# Substitutions in a nanobody against the Fe-S assembly protein IscX

The target is the Fe-S assembly protein IscX from Planctomycetota: MTDTFHWLDVQRIAEELNDTHPDLDPLHVNFVDLKNMVMNLEGFEEQPGHPVNERILEAIQQHWIEERDG

The starting nanobody, numbered sequentially along its chain, is: EVQLVESGGGLVQPGGSLTLSCAASGFNISHLNMAWYRQAPGKKRELVAGIRNDRITKYMDSVKGRFTISRDNAKNSVYLQMNSLRAEDTAVYYCATALRVYIDLSDENYYDLWGQGTLVTVSS

Modelled complex:
Amino acid sequence: MTDTFHWLDVQRIAEELNDTHPDLDPLHVNFVDLKNMVMNLEGFEEQPGHPVNERILEAIQQHWIEERDG
Amino acid sequence: EVQLVESGGGLVQPGGSLTLSCAASGFNISHLNMAWYRQAPGKKRELVAGIRNDRITKYMDSVKGRFTISRDNAKNSVYLQMNSLRAEDTAVYYCATALRVYIDLSDENYYDLWGQGTLVTVSS
């Protein structure tokens, strides 16, 4: 049913966010909400030793913007 | 076990060729920026070649026409084909990944993950 992905899979995360929240503008989602949205994605599993940080959230946002435009 | 692992380094004569490989594990490199950097003893680490997330490539001037970077997403790997090797190419070669889009490939501060390096020695 699902493969799994984690914080470094920023493109996969962006694809899932775009599919599940097609009406949201990625620029208007703060990083606290973004983190929670990602952690609720089906198939998302954190890996020990690879916690989220602002660089990762910024990368997710950028990939999500690209996914919306593409 | 997130990592980048370089291989293919070794000793080669001037004018020779090598193919470096970088295998990523624990994450998918599709749509990511990937680059090869190198560091010779006593010198700063510098960009050799990069593939940006949108597949635009960049090469340092001294390797243009001799080196080719490529990506194989099915194998989750990046390669550096090095031809016409010169003594000045002697260095430890590192693979690196940047998660953010549309970066300046030559600014090493953008890169989030680095491999251990593979030594290339070009000696006469």
């Amino acid at each position: 049913m699902t493969d799994t992905f984690h914080w470094l899979d920023v493109q996969r995360i962006a694809e899932e966010l775009n599919d599940t929240h097609p009406d949201l503008d990625p620029l208007h989602v703060n990083f606290v909400d973004l983190k929670n949205m990602v952690m609720n994605l089906e198939g998302f599993e954190e890996q020990p030793g690879h916690p989220v940080n602002e660089r990762i959230l910024e990368a997710i946002q950028q990939h999500w913007i690209e996914e919306r435009d593409g | 076990e997130v990592q980048l692992v370089e291989s293919g380094g070794g000793l080669v004569q001037p004018g020779g060729s090598l193919t470096l490989s970088c295998a990523a594990s624990g994450f998918n490199i599709s749509h990511l920026n990937m680059a090869w950097y190198r560091q010779a003893p006593g010198k700063k680490r510098e960009l050799v070649a990069g593939i940006r997330n949108d597949r635009i490539t960049k090469y340092m001037d001294s390797v243009k026409g001799r080196f080719t970077i490529s990506r194989d997403n099915a194998k989750n790997s990046v390669y550096l084909q090095m031809n016409s090797l010169r003594a000045e190419d002697t260095a430890v070669y590192y693979c690196a990944t940047a998660l953010r889009v549309y970066i300046d490939l030559s600014d090493e501060n953008y890169y989030d993950l680095w491999g251990q390096g593979t030594l290339v020695t070009v000696s006469s």

All structures and outcomes here are computed predictions, untested by experiment.

## D to W at position 112

In the starting design, our first reference, D112 of CDR3 forms a salt bridge with target R55. Substituting W is predicted to diminish binding sharply. The complex can no longer be modelled reliably, plausibly because a bulky, neutral indole cannot replace the charge pairing.

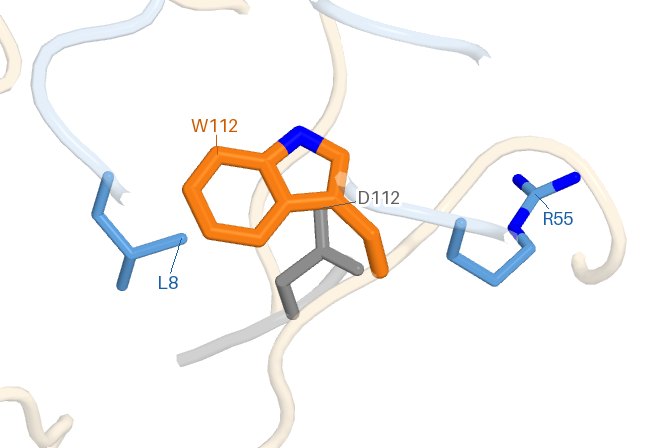
D to W at position 112, with the old side chain gray, the new one orange and target L8 and R55 blue. Here and below, any dashes link polar atoms that lie close in one sampled model; the text counts only contacts that most of the models share.

## V to Q at position 101

V101 in CDR3 rests against target Q62 and H63, and its backbone hydrogen-bonds to Q62. With Q here, predicted affinity falls. The binding geometry becomes uncertain, and a flexible amide may cover this helix surface less well than a hydrocarbon does.

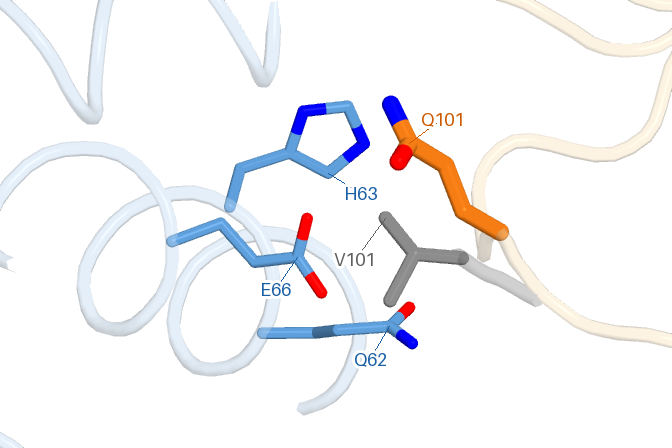
V to Q at position 101, beside target Q62, H63 and E66.

## L to I at position 32

L32 in CDR1 only grazes target V10 and H63. The design with its isomer I scores below the reference. Both light contacts persist, so they do not explain the loss; branching nearer the backbone may suit the loop less well.

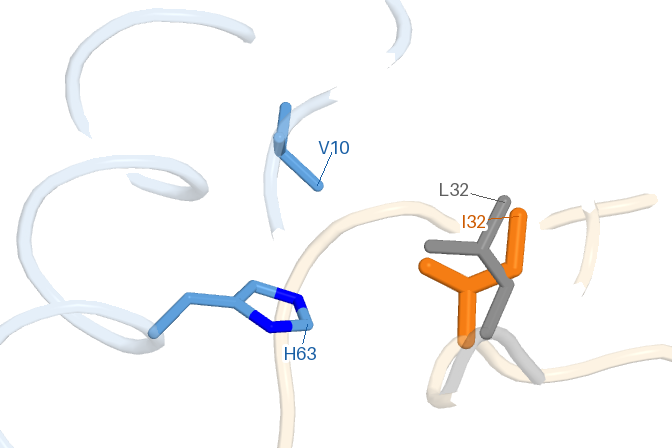
L to I at position 32, near target V10 and H63.

## D to I at position 112

Here I replaces binder D112, the partner of target R55. Predicted affinity falls steeply, and no dependable binding mode emerges. An aliphatic side chain offers the arginine neither charge nor hydrogen bonds, which is the likely cost.

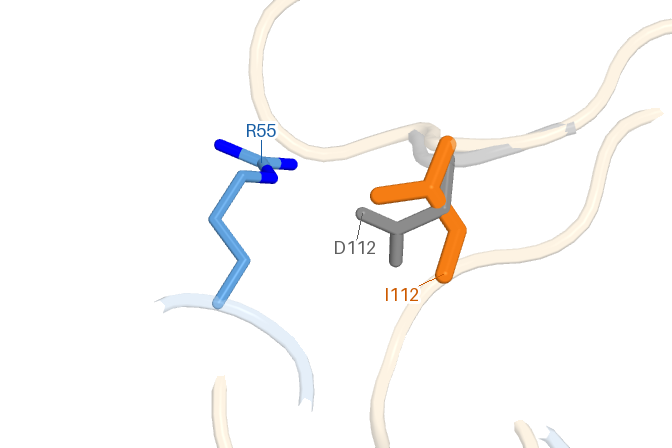
D to I at position 112, overlaid on the reference pose with target R55.

## D to N at position 112

N keeps the shape of binder D112 but removes the charge facing target R55. This design scores far below the reference and has no settled placement. That so close a mimic cannot stand in suggests the charge itself matters.

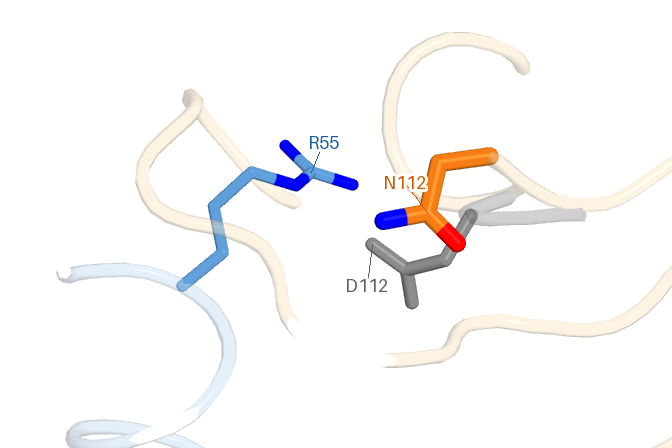
D to N at position 112, laid onto the reference pose beside target R55.

## L to F at position 32

F puts an aromatic ring in place of binder L32, at the fringe of target V10 and H63. The design underperforms badly in silico. Its contacts cannot be assigned with confidence, but the ring may be too bulky for the space that leucine fills.

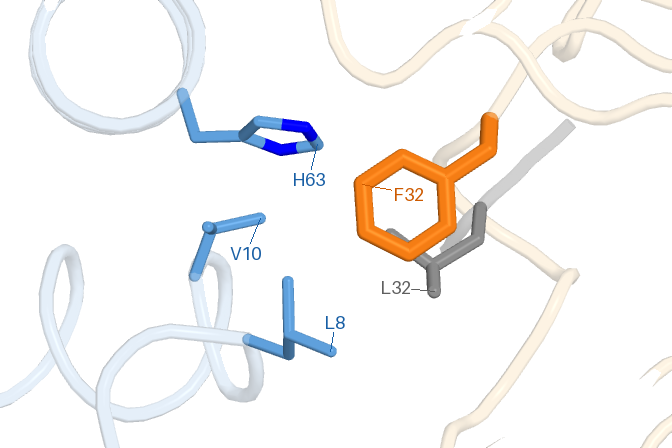
L to F at position 32, with target L8, V10 and H63.

## L to V at position 32

V shortens the binder side chain that brushes target V10 and H63. The substitution is predicted to diminish binding greatly, and it leaves the docking uncertain. With smaller, larger and isomeric replacements all losing ground, leucine's particular shape probably helps to support CDR1.

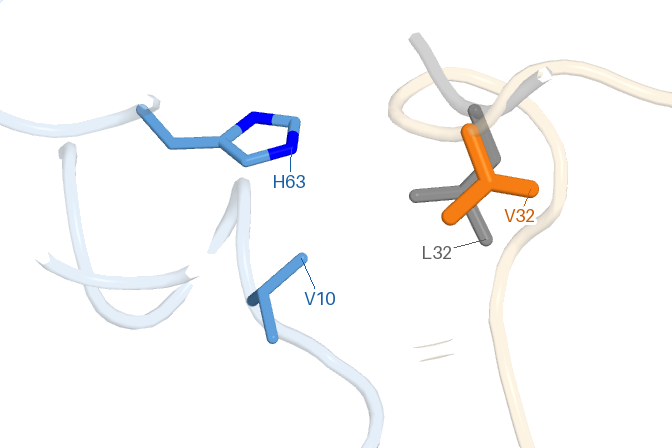
L to V at position 32, overlaid on the reference pose with target V10 and H63.

## F to R at position 27

F27 in CDR1 makes only glancing contact with target H6, L8 and D9. When it becomes R, predicted affinity falls a long way. No reliable complex results, despite the nearby acid of target D9, perhaps because the ring is needed to organize the binder's own loop.

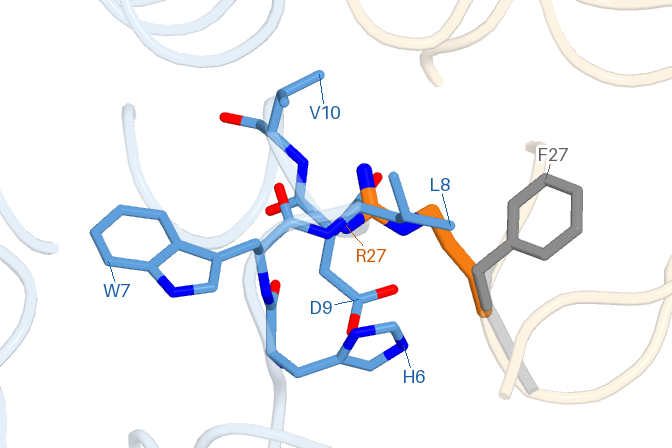
F to R at position 27, laid onto the reference pose beside target H6 through V10.

## L to Y at position 99

L99 in CDR3 leans on target V10 and makes a backbone hydrogen bond to target H63. The Y design scores far below the reference. Its pose is unresolved, and the longer, rigid phenol may simply not fit against this largely nonpolar patch.

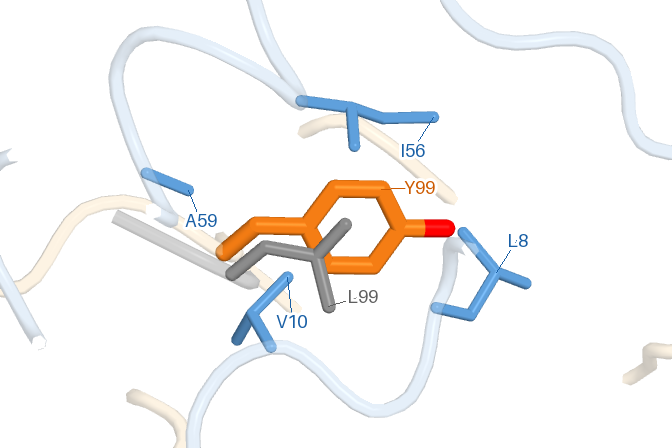
L to Y at position 99, among target L8, V10, I56 and A59.

## L to A at position 99

Alanine trims binder L99, which contacts target V10 and H63, to a methyl group. Predicted affinity is essentially unchanged, and the reference keeps L.

A99 only skims target L8, V10, I56 and A59, and the bond to H63 goes. Binder V2 trades target L8 for H6 and Q47, while binder D112 gains a hydrogen bond to target N53. Binder G26 loses its bond to target H6, and binder R100 leaves target A59. The gains may offset the losses.

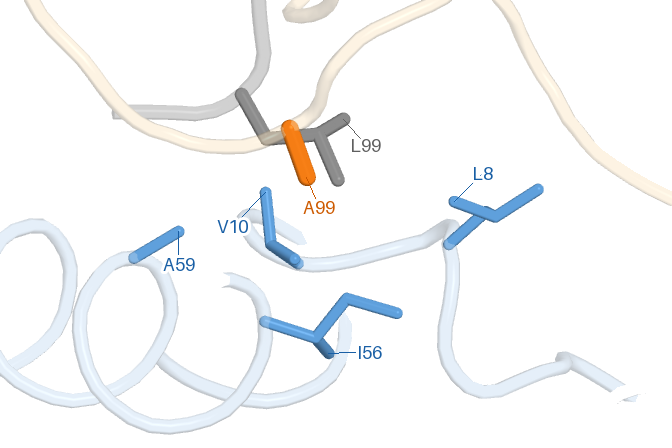
L to A at position 99, with target L8, V10, I56 and A59.

## D to E at position 112

E preserves the charge that binder D112 presents to target R55 but adds a methylene. The design underperforms in silico, though less severely than those with neutral replacements. Its geometry is uncertain, but the ordering suggests that both charge and reach matter.

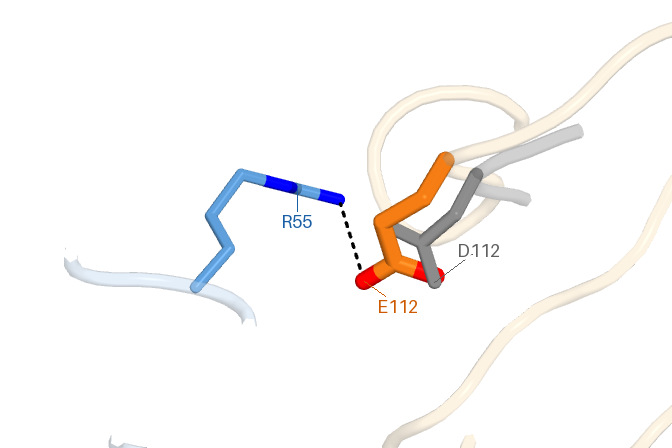
D to E at position 112, beside target R55.

## V to L at position 101

L lengthens binder V101, which lies against target Q62 and H63, and keeps it aliphatic. This is predicted to boost binding strongly, and the design becomes the reference.

L101 retains those contacts and the backbone bond to target Q62, and now reaches target E66. Binder Y102 also settles against Q62. Leucine probably covers more of the helix face, where even polar side chains offer carbon surface for packing.

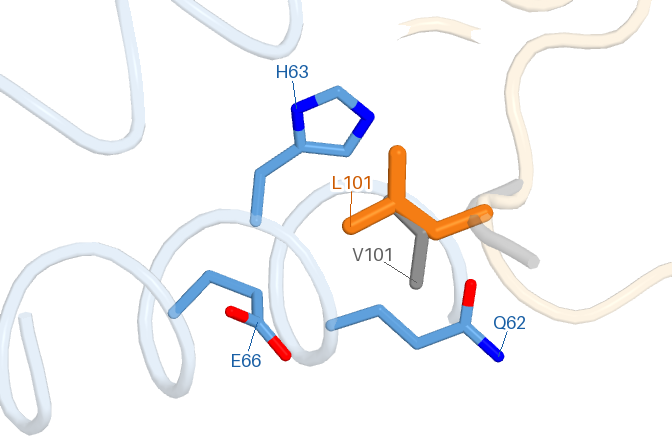
V to L at position 101, with target Q62, H63 and E66.

## Y to T at position 102

In the new reference, Y102 of CDR3 lies against target Q62 and E66 and hydrogen-bonds to E66. The T design scores about level and is not carried forward. T102 exchanges those contacts for a backbone bond to target Q62, while binder N28 loses its bond to target D9. The ring therefore seems dispensable.

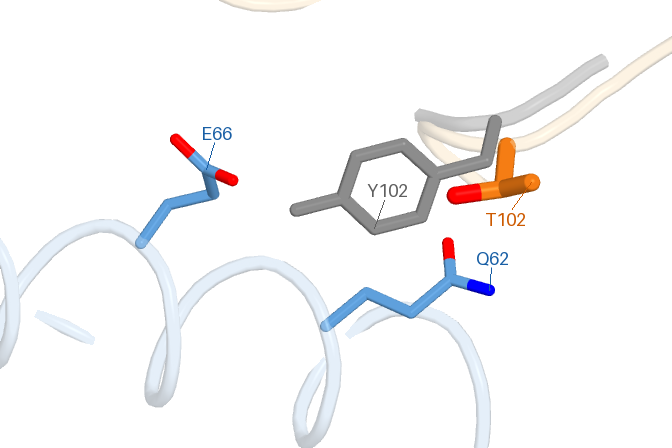
Y to T at position 102, beside target Q62 and E66.

## L to I at position 32, alongside L101

Binder L32, still at the edge of target V10 and H63, again becomes I. Predicted affinity falls, with those faint contacts unchanged. Binder L99 gains target L8 and binder R100 moves away from the like charge of target R55, but binder Y102 loses its packing with target Q62. These mixed shifts give no clear explanation, though the repeat points to a local preference for leucine.

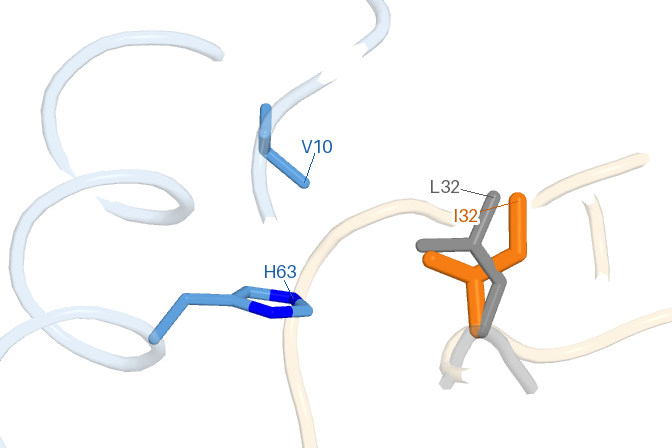
L to I at position 32, with target V10 and H63.

## F to P at position 27

P replaces binder F27, lightly in contact with target H6, L8 and D9. The design scores far below the reference. P27 still grazes L8 and D9, but the flanking backbone bonds vanish, from binder G26 to target H6 and from binder N28 to target D9. Proline's constrained backbone, or the missing aromatic ring, probably distorts this stretch.

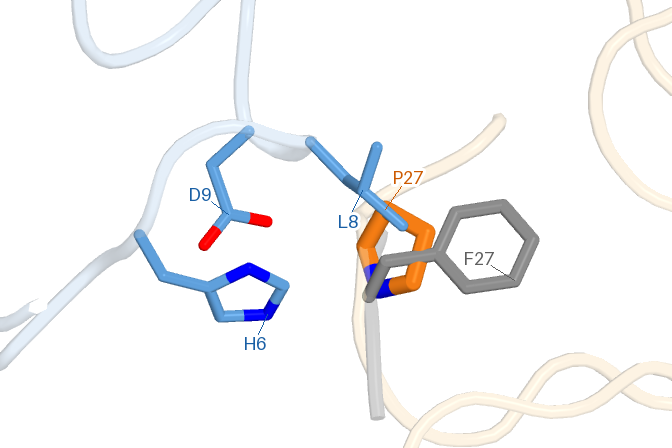
F to P at position 27, near target H6, L8 and D9.

## L to A at position 99, alongside L101

Binder L99, touching target V10 and bonded to H63, now becomes A with L101 present. Predicted affinity falls sharply.

A99 keeps V10 but loses the H63 bond. Binder V2 shifts from target L8 to H6, binder F27 meets L8, and binder D112 meets target I56, while binder R100 withdraws from target A59 and R55. The contacts do not clearly explain why a previously neutral substitution is now costly. Perhaps L101 leaves the loop less freedom to compensate.

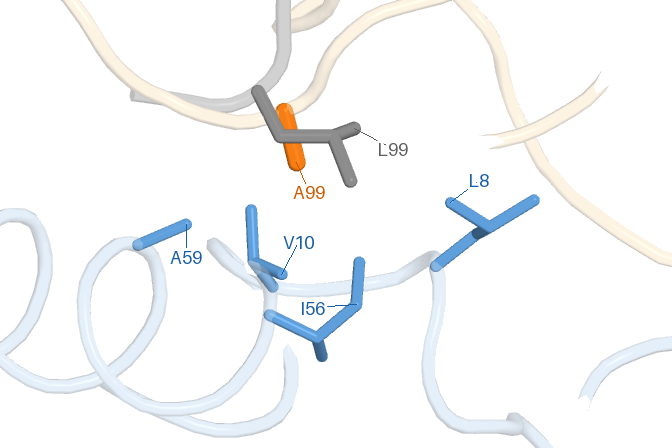
L to A at position 99, among target L8, V10, I56 and A59.

## R to G at position 55

The binder's own R55, in CDR2, has no persistent contact with the target. With G in its place, predicted affinity rises, and this design becomes the reference. G55 makes no lasting contact either, although binder Y102 gains a backbone bond to target Q62. The effect is presumably indirect, perhaps through glycine easing the CDR2 turn.

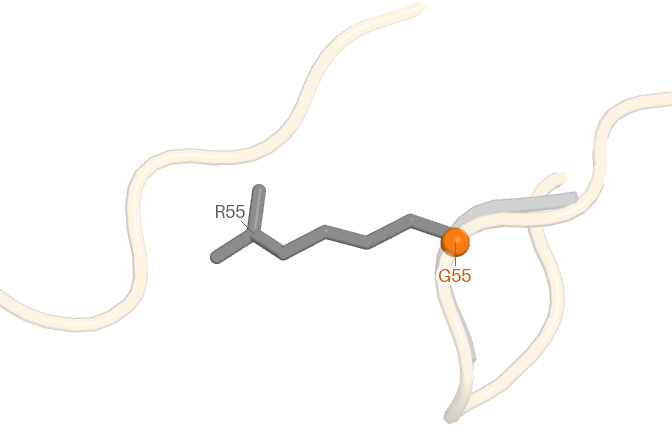
R to G at binder position 55, with no target residue close enough to draw.

## F to K at position 27

K places a flexible cation where binder F27 skirts target H6, L8 and D9. The design underperforms heavily in silico and cannot be placed with confidence. As with R and P, losing the ring may deprive CDR1 of internal support.

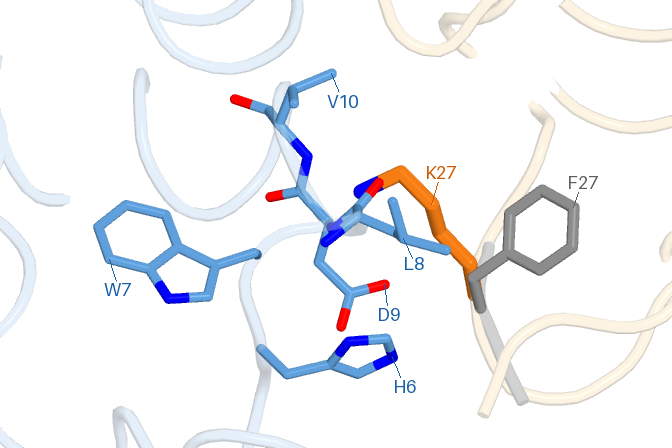
F to K at position 27, overlaid on the reference pose with target H6 through V10.

## L to Y at position 101

Binder L101 spans target Q62, H63 and E66. Substituting Y is predicted to diminish binding severely, and no trustworthy arrangement remains. Taken with V and Q, this suggests a site suited to a medium aliphatic side chain, with little tolerance for a polar tip or a large ring.

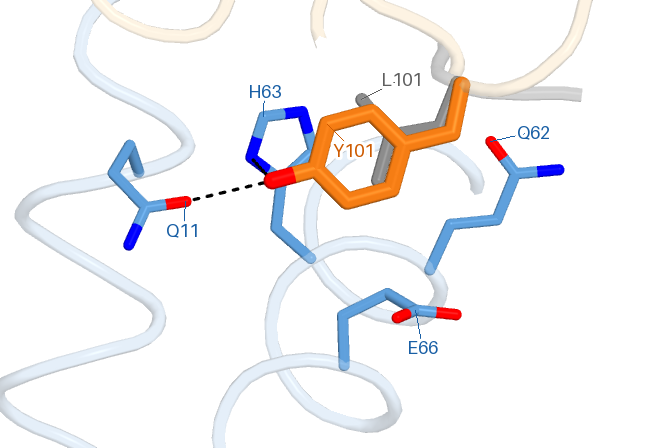
L to Y at position 101, with target Q11, Q62, H63 and E66.

## V to L at position 101 with R to G at position 55

The best design carries these two substitutions, has a confidently modelled interface and scores far above the start in silico: EVQLVESGGGLVQPGGSLTLSCAASGFNISHLNMAWYRQAPGKKRELVAGIRNDGITKYMDSVKGRFTISRDNAKNSVYLQMNSLRAEDTAVYYCATALRLYIDLSDENYYDLWGQGTLVTVSS

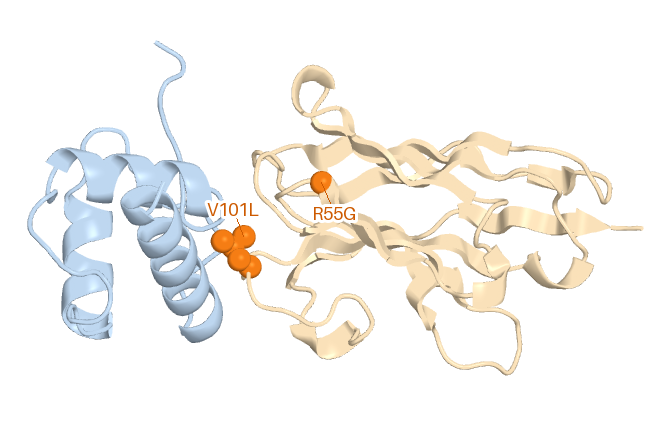
The whole final complex, with the target pale blue, the binder pale orange and the side chains that differ from the start as orange spheres.

The predictions favor an interface carried mainly by CDR3. Target R55 takes a salt bridge from binder D112 and backbone hydrogen bonds from binder N109 and Y110, while binder R100 pairs with target E58. Binder L99 covers target V10, and binder L101 lies across target Q62, H63 and E66. At the margin, the backbones of binder G26 and N28 hold target H6 and D9, binder H31 meets target Q11, and framework V2 rests against target L8 and H50.

On the binder, the predicted preferences are a short acid at 112 and leucine at both 99 and 101, with glycine over arginine at 55 and either Y or T at 102. F27 and L32 are best kept despite their slight contacts, probably because they shape CDR1. The predictions argue against neutralizing or lengthening D112, placing tyrosine at 99 or 101, or making 101 polar. They also disfavor trimming 99 to alanine once L101 is in place.